# Nanobody substitutions against an ArsR/SmtB family transcription factor

The target was an ArsR/SmtB family transcription factor from *Brevibacterium oceani*.

Target sequence: MPNADADERDDAVFKALANPTRRRILDLVRTGPLSTGEVCEAFPDLDRTTVLQHIRVLEGAELLTGRKEGRTRQLALAPLPIKRIHDRWIDDYTRAAVGLLARLDDET

Starting nanobody, numbered sequentially: QVQLQESGGGLVQAGGSLRLSCAASGSSVRTSIMTWYRQAPGKQREWVATMFSDGEKLYASSVEGRFTLSRDNAKNTVYLQMNSLKPEDTAVYYCNLAEGFDSYWGQGTQVTVSS

Structure prediction before any mutation:
Amino acid sequence: MPNADADERDDAVFKALANPTRRRILDLVRTGPLSTGEVCEAFPDLDRTTVLQHIRVLEGAELLTGRKEGRTRQLALAPLPIKRIHDRWIDDYTRAAVGLLARLDDET
Amino acid sequence: QVQLQESGGGLVQAGGSLRLSCAASGSSVRTSIMTWYRQAPGKQREWVATMFSDGEKLYASSVEGRFTLSRDNAKNTVYLQMNSLKPEDTAVYYCNLAEGFDSYWGQGTQVTVSS
Repeated sequence: MPNADADERDDAVFKALANPTRRRILDLVRTGPLSTGEVCEAFPDLDRTTVLQHIRVLEGAELLTGRKEGRTRQLALAPLPIKRIHDRWIDDYTRAAVGLLARLDDET
Repeated sequence: QVQLQESGGGLVQAGGSLRLSCAASGSSVRTSIMTWYRQAPGKQREWVATMFSDGEKLYASSVEGRFTLSRDNAKNTVYLQMNSLKPEDTAVYYCNLAEGFDSYWGQGTQVTVSS
């Protein structure tokens, strides 16, 4: 039985991923860390406060980490929450389907 | 094993153009996230531009309107067309390929823009 903290973390991750700009931010920082300024500059059609709000949502879901390096704040992908979602919610259903196929093969 | 080979750097006068190439082997540029970074001596590495697998492109504000990403899937190569070059663009340019949670770097190609 999952505890309430685990459910809240999963909800935060699902909510954070349910936005195309936030998914694009994650893909952008996946290649290596970018400063907050660089992330904001990558979306010139969005104002800075909107991009900063997206960053805050991603940090709240623990999908981004930020670290001050000199004058800049560097953002990096934290992939562990995505792996937890995959293992708990996606892989379980995929494994059930694979297990059914393996049992069918054994009957031959 | 993924390998990246950058080419096309060189010396060019301010206002000139260069086209950088990043040829990949061991993975597909079509299904990967391809990024150019640059680093000038004594400075931090700077993000330049990214092409996502769906073809969408993002650029740093310092290069927007002057640099253009493209790719040739048949040659498994990404290009960075650099126009209206400035001395500030002088740097070693690095290609990065991201696939899953792994990323791979080329060795870099030098671009020098003289005034």

None of these binders was made or assayed; all structures and binding effects are computational predictions.

## The CDR1 and CDR2 face at target Leu28

The first variant, I33K/T50W/F52D, replaced binder Ile33, which lay against target Asp27 and Thr31; Thr50, against target Leu28; and Phe52, across target Arg24, Asp27 and Leu28. Predicted binding was far weaker than for the starting design, the initial incumbent. No reliable complex emerged, plausibly because new charges and a bulky indole suited the nonpolar patch around target Leu28 poorly.

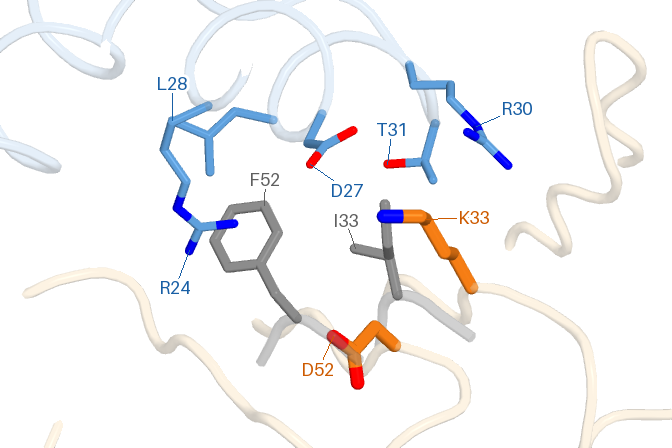
I33K and F52D near target Arg24, Asp27, Leu28 and Thr31, with old side chains gray, new ones orange and target residues blue. Dashes in these pictures mark polar contacts in a single prediction; some don't hold up in repeat predictions, and the text doesn't count them.

I33L/T50I/F52H altered the same binder positions, facing the same target residues. It was strongly disfavored by the calculation, and its binding mode was uncertain. Histidine, smaller and more polar than phenylalanine, may have covered target Leu28 less well, although the other substitutions could also have been responsible.

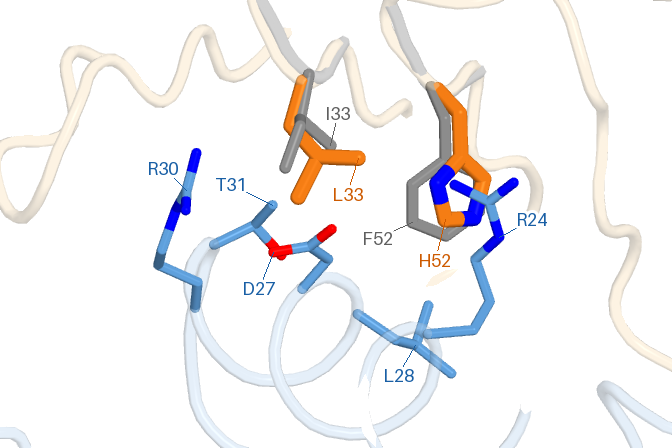
F52H and I33L, superimposed on the earlier complex, beside target Arg24, Asp27, Leu28 and Thr31.

T35S/T50Y/F52Q/L58W changed binder Thr50 and Phe52 again, along with Thr35, which touched target Thr31, and Leu58, which met target Leu28, Ala42 and Phe43. It was predicted to destabilize the complex greatly. The nanobody could not be placed reliably; crowding at positions 50 and 58 or loss of the ring at 52 were possible causes.

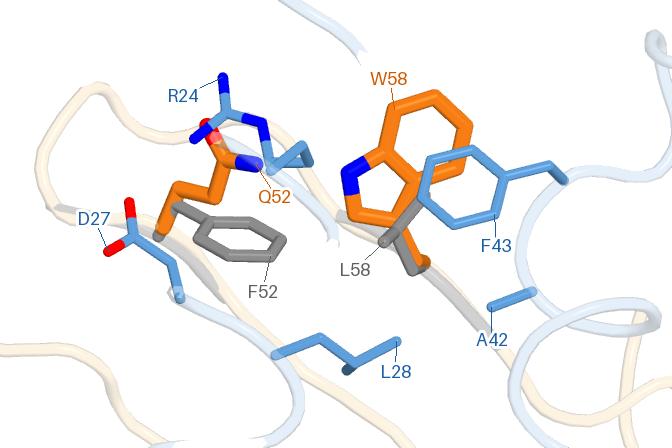
L58W and F52Q, overlaid on the earlier complex, near target Arg24, Leu28, Ala42 and Phe43.

## CDR3 and its neighbors along target residues 24 to 32

In S32N/K57I/G100A/S103R, the replaced binder residues Ser32 and Lys57 had no persistent target contacts, Gly100 hydrogen-bonded through its backbone to target Arg30, and Ser103 grazed target Thr31. The variant was predicted to improve binding and became the incumbent. Binder Ala100 kept the hydrogen bond, while Arg103 bonded to the backbone of target Arg30 and lay along target Thr31 and Gly32. Binder Tyr37 gained contact with target Leu34, and binder Leu58 lost target Leu28. No single substitution could be credited.

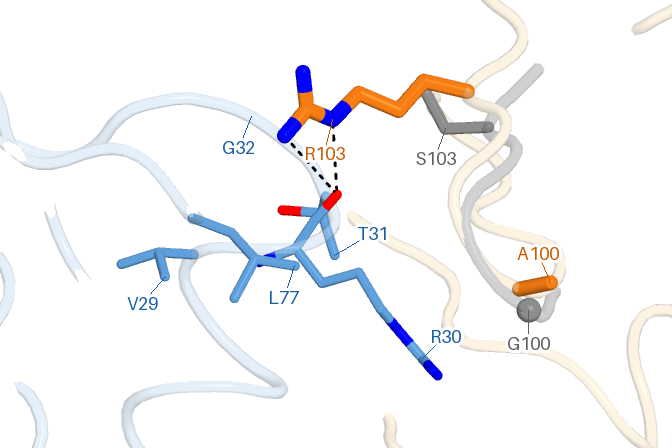
S103R and G100A beside target Arg30, Thr31 and Gly32.

A100G/R103Q replaced binder Ala100 and Arg103, both hydrogen-bonded to target Arg30. Predicted binding was weaker. Both bonds survived, but binder Gln103 did not reach target Gly32. Binder Tyr37 exchanged its contact with target Leu34 for a bond to the target Thr31 backbone, and binder Gln44 lost a bond to the target Glu69 backbone. These scattered changes did not identify a cause.

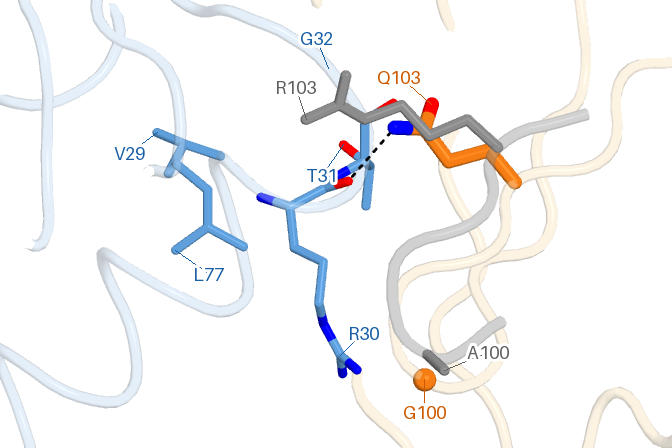
R103Q and A100G near target Arg30, Thr31 and Gly32.

I33R/D54Y/F101Y changed binder Ile33, beside target Asp27 and Thr31; Asp54, salt-bridged to target Arg24; and Phe101, against target Arg30, Leu77 and Pro79. It was predicted to impair binding severely and yielded no dependable structure. Tyrosine could not replace the charge of binder Asp54, and an arginine at 33 may have been repelled by target Arg30.

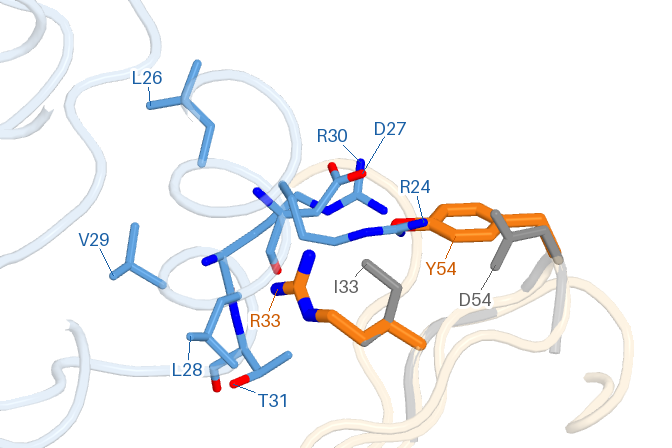
I33R and D54Y, superimposed on the earlier complex, with target Arg24, Asp27, Arg30 and Thr31.

T35S/F52H/L58H altered binder Thr35, on target Thr31; Phe52, on target Arg24, Asp27 and Leu28; and Leu58, then on target Arg24, Ala42 and Phe43. The calculation strongly disfavored it and left its placement unresolved. The polar imidazoles were probably poor replacements for hydrophobic side chains on this surface.

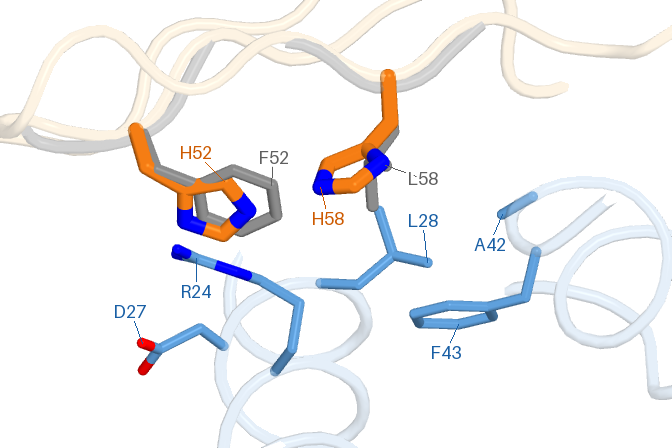
L58H and F52H, overlaid on the earlier complex, beside target Arg24, Leu28, Ala42 and Phe43.

S53P/N96V replaced binder Ser53, which had no lasting target contact, and Asn96, which touched target Thr31 and hydrogen-bonded to its backbone. The pair was predicted to stabilize the complex and was carried forward. Binder Val96 retained the contact without the bond. Binder Ile33 reached target Arg30, binder Leu58 regained target Leu28, and binder Tyr37 moved its hydrogen bond from target Thr31 to the target Pro33 backbone. Valine may have suited the threonine methyl group, and proline may have stiffened CDR2, but their effects were not separated.

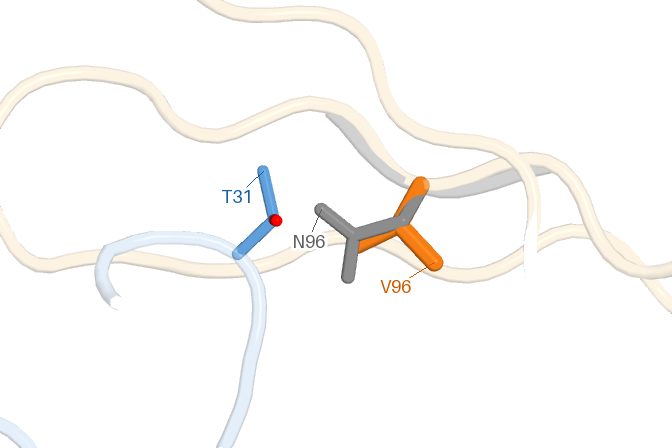
N96V beside target Thr31.

## The CDR2 and CDR3 flanks at target Arg24 and Arg30

D54T/E56W replaced binder Asp54 and Glu56, each salt-bridged to target Arg24. Predicted binding was much weaker, and no trustworthy arrangement was found. Removing both carboxylates likely left that arginine without a complementary charge on the binder.

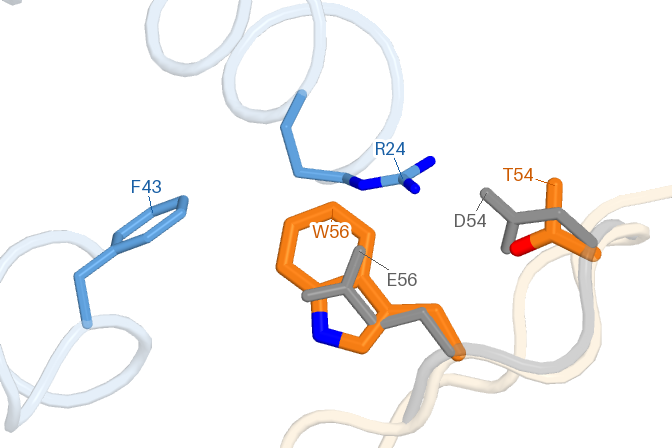
D54T and E56W, superimposed on the earlier complex, near target Arg24 and Phe43.

I33P/E56D/L58I/Y59P changed binder Ile33, against target Asp27, Arg30 and Thr31; Glu56, paired with target Arg24; Leu58, against target Arg24, Leu28, Ala42 and Phe43; and Tyr59, which brushed target Glu41 and Ala42. It was predicted to destabilize the complex substantially. Binder Asp56 kept the salt bridge, but binder Pro33 retained only target Arg30, and Ile58 only target Arg24 and Ala42. Framework Tyr37 and Gln44 also lost contacts. Reduced packing probably contributed, and the prolines may have distorted the binder's strands.

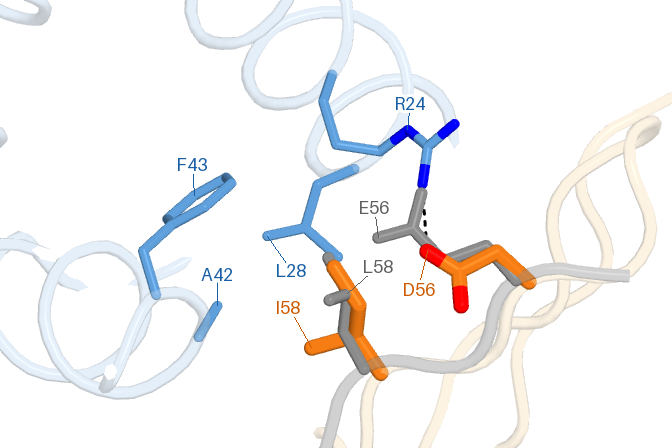
L58I and E56D with target Arg24, Leu28, Ala42 and Phe43.

N32S/A100G/R103S restored three starting residues. Binder Asn32 had no persistent contact, Ala100 bonded to target Arg30, and Arg103 bonded to the backbone of target Val29 and Arg30 while lying along target residues 30 to 32. The variant was favored by the calculation and became the incumbent. Binder Gly100 kept its backbone bond, Ser103 touched only target Thr31, and binder Tyr37 lost its bond to target Pro33. The contacts did not explain the gain, but the arginine's extra bonds were evidently dispensable in this background.

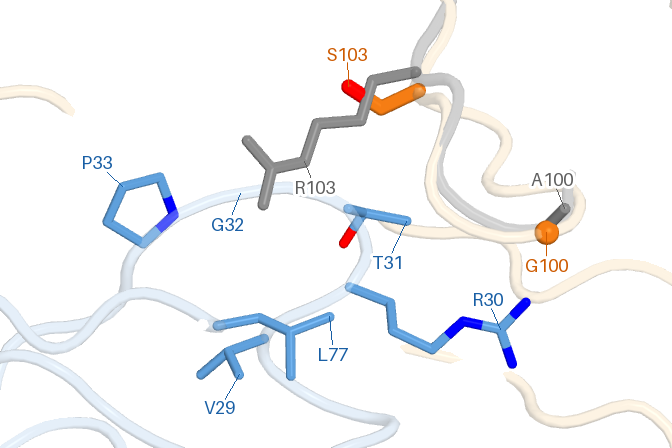
R103S and A100G near target Val29, Arg30, Thr31 and Gly32.

## Side chains surrounding target Thr31

I33D/T35S/F52Q replaced binder Ile33, on target Asp27, Arg30 and Thr31; Thr35, now hydrogen-bonded to target Thr31; and Phe52, on target Arg24, Asp27 and Leu28. It was predicted to impair binding greatly. The nanobody docked differently, with its Asp33 touching target Thr49 and forming a salt bridge with target Arg56, and its Gln52 meeting target Leu52 and Arg56. The more polar face had presumably lost its fit to the original site.

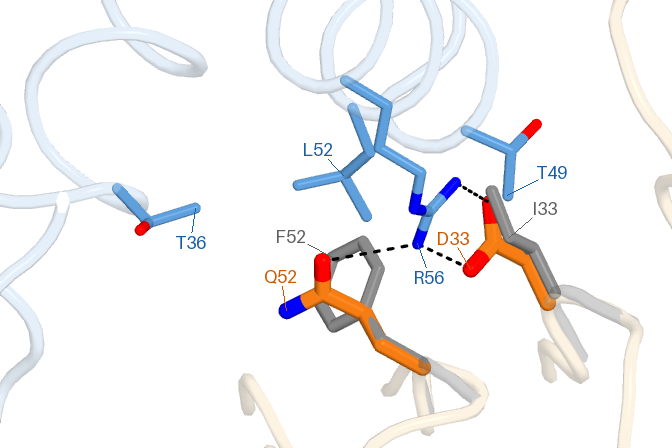
I33D and F52Q, with the earlier binder superimposed on the variant, near target Thr49, Leu52 and Arg56.

I33F/A98L enlarged binder Ile33 and Ala98, which both contacted target Arg30 and Thr31. Predicted binding was far weaker, with no well-defined complex. There may have been too little room for larger side chains converging on the same target residues.

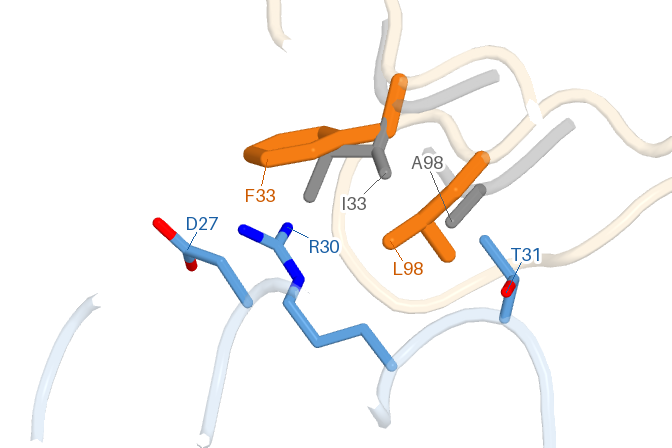
I33F and A98L beside target Asp27, Arg30 and Thr31.

T35F/V96P/G100E changed binder Thr35 and Val96, both against target Thr31, and Gly100, bonded to target Arg30. The calculation heavily disfavored it. Binder Phe35 touched target Leu28 and Thr31 without a hydrogen bond, Pro96 still met target Thr31, and Glu100 only grazed target Arg30. Binder Ile33 and Tyr37 lost target Thr31, and Tyr37 lost a bond to the target Gly32 backbone, suggesting that the ring or the proline had disturbed a close fit.

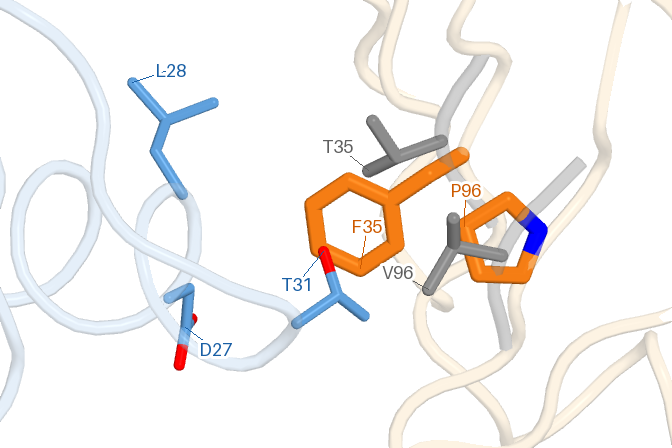
T35F and V96P with target Asp27, Leu28 and Thr31.

I33Q/G100R replaced binder Ile33 and Gly100, which engaged target Arg30 through packing and a backbone bond, respectively. It was predicted to destabilize the complex severely, and no contacts could be assigned reliably. Possible causes were lost nonpolar surface at 33 and repulsion between the new arginine and target Arg30.

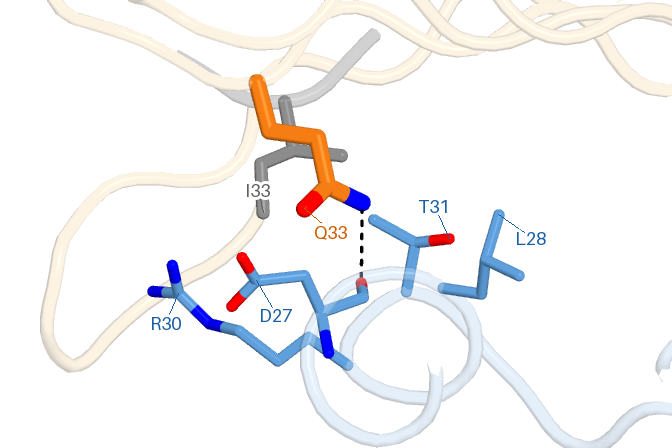
I33Q near target Asp27, Leu28, Arg30 and Thr31.

I33F/Y59L altered binder Ile33, spanning target Asp27, Arg30 and Thr31, and Tyr59, in marginal contact with target Glu41 and Ala42. Predicted binding was much weaker. Binder Leu59 kept those marginal contacts, but Phe33 lost target Thr31, and binder Leu58 lost target Arg24. A flat ring probably fitted less well than branched isoleucine, although an effect of Y59L could not be excluded.

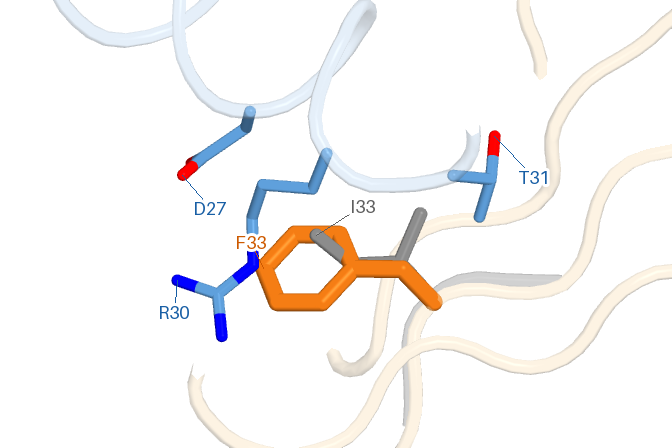
I33F beside target Asp27, Arg30 and Thr31.

## Aromatic contacts of CDR2 and CDR3

F52Y/S103R changed binder Phe52, over target Arg24, Asp27 and Leu28, and Ser103, against target Thr31. It was strongly disfavored by the calculation and gave no credible docking. Because an earlier incumbent had accommodated Arg103, suspicion fell mainly on the tyrosine hydroxyl, which may have lacked room or a bonding partner.

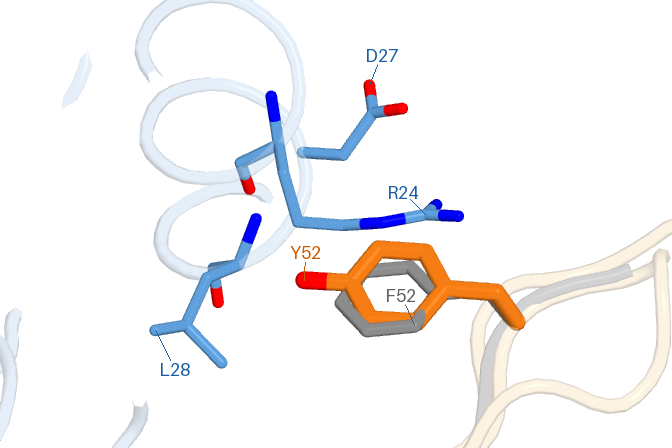
F52Y, overlaid on the earlier complex, with target Arg24, Asp27 and Leu28.

V96N/F101L replaced binder Val96, against target Thr31, and Phe101, against target Leu77 and Pro79. It was predicted to impair binding markedly. Binder Asn96 scarcely reached target Thr31, Leu101 kept only target Pro79, and binder Ile33, Ala98 and Ser103 each lost contact with target Arg30 or Thr31. Reduced hydrophobic contact may have loosened CDR3 as a whole.

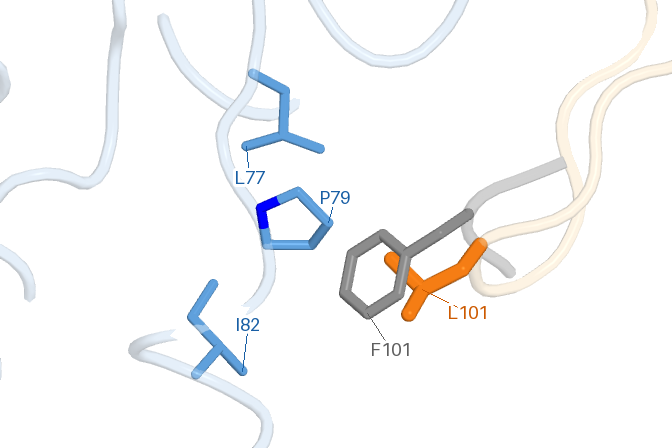
F101L near target Leu77, Pro79 and Ile82.

## The complete interface

The best design differed from the start by S53P/K57I/N96V, and its predicted binding was far stronger, with a confidently modelled interface. Of these three residues, only Val96 consistently touched the target, and none of the substitutions was examined alone.

Final sequence: QVQLQESGGGLVQAGGSLRLSCAASGSSVRTSIMTWYRQAPGKQREWVATMFPDGEILYASSVEGRFTLSRDNAKNTVYLQMNSLKPEDTAVYYCVLAEGFDSYWGQGTQVTVSS

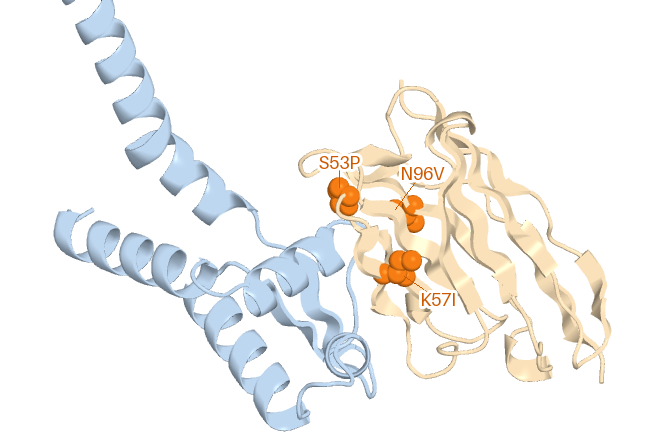
The final complex, with the target pale blue, the binder pale orange and the S53P/K57I/N96V side chains as orange spheres.

The predictions favored a close, largely nonpolar fit around target Leu28 and Thr31. Binder Phe52, Leu58 and the compact Thr50 covered the leucine, while binder Ile33, Thr35, Tyr37, Val96 and the small Ala98 surrounded the threonine. On the flanks, favored designs kept acidic binder residues at 54 and 56 for target Arg24, glycine or alanine at 100 for a backbone bond to target Arg30, and phenylalanine at 101 for target Leu77 and Pro79. Framework Trp47 contacted target Leu28, Leu34, Glu38 and Ala42 but, like Tyr37, was never varied.

The calculation disfavored every variant that replaced binder Ile33, Phe52 or Leu58, even conservatively, along with those that added bulk at 35, 50 or 98, put a charge at 100 or removed the acidic pair. Because substitutions always came in groups, these preferences remained inferences. Overall, the predictions favored preserving the shape and charge pairing of this face, and additional hydrogen bonds were not by themselves a dependable guide to stronger predicted binding.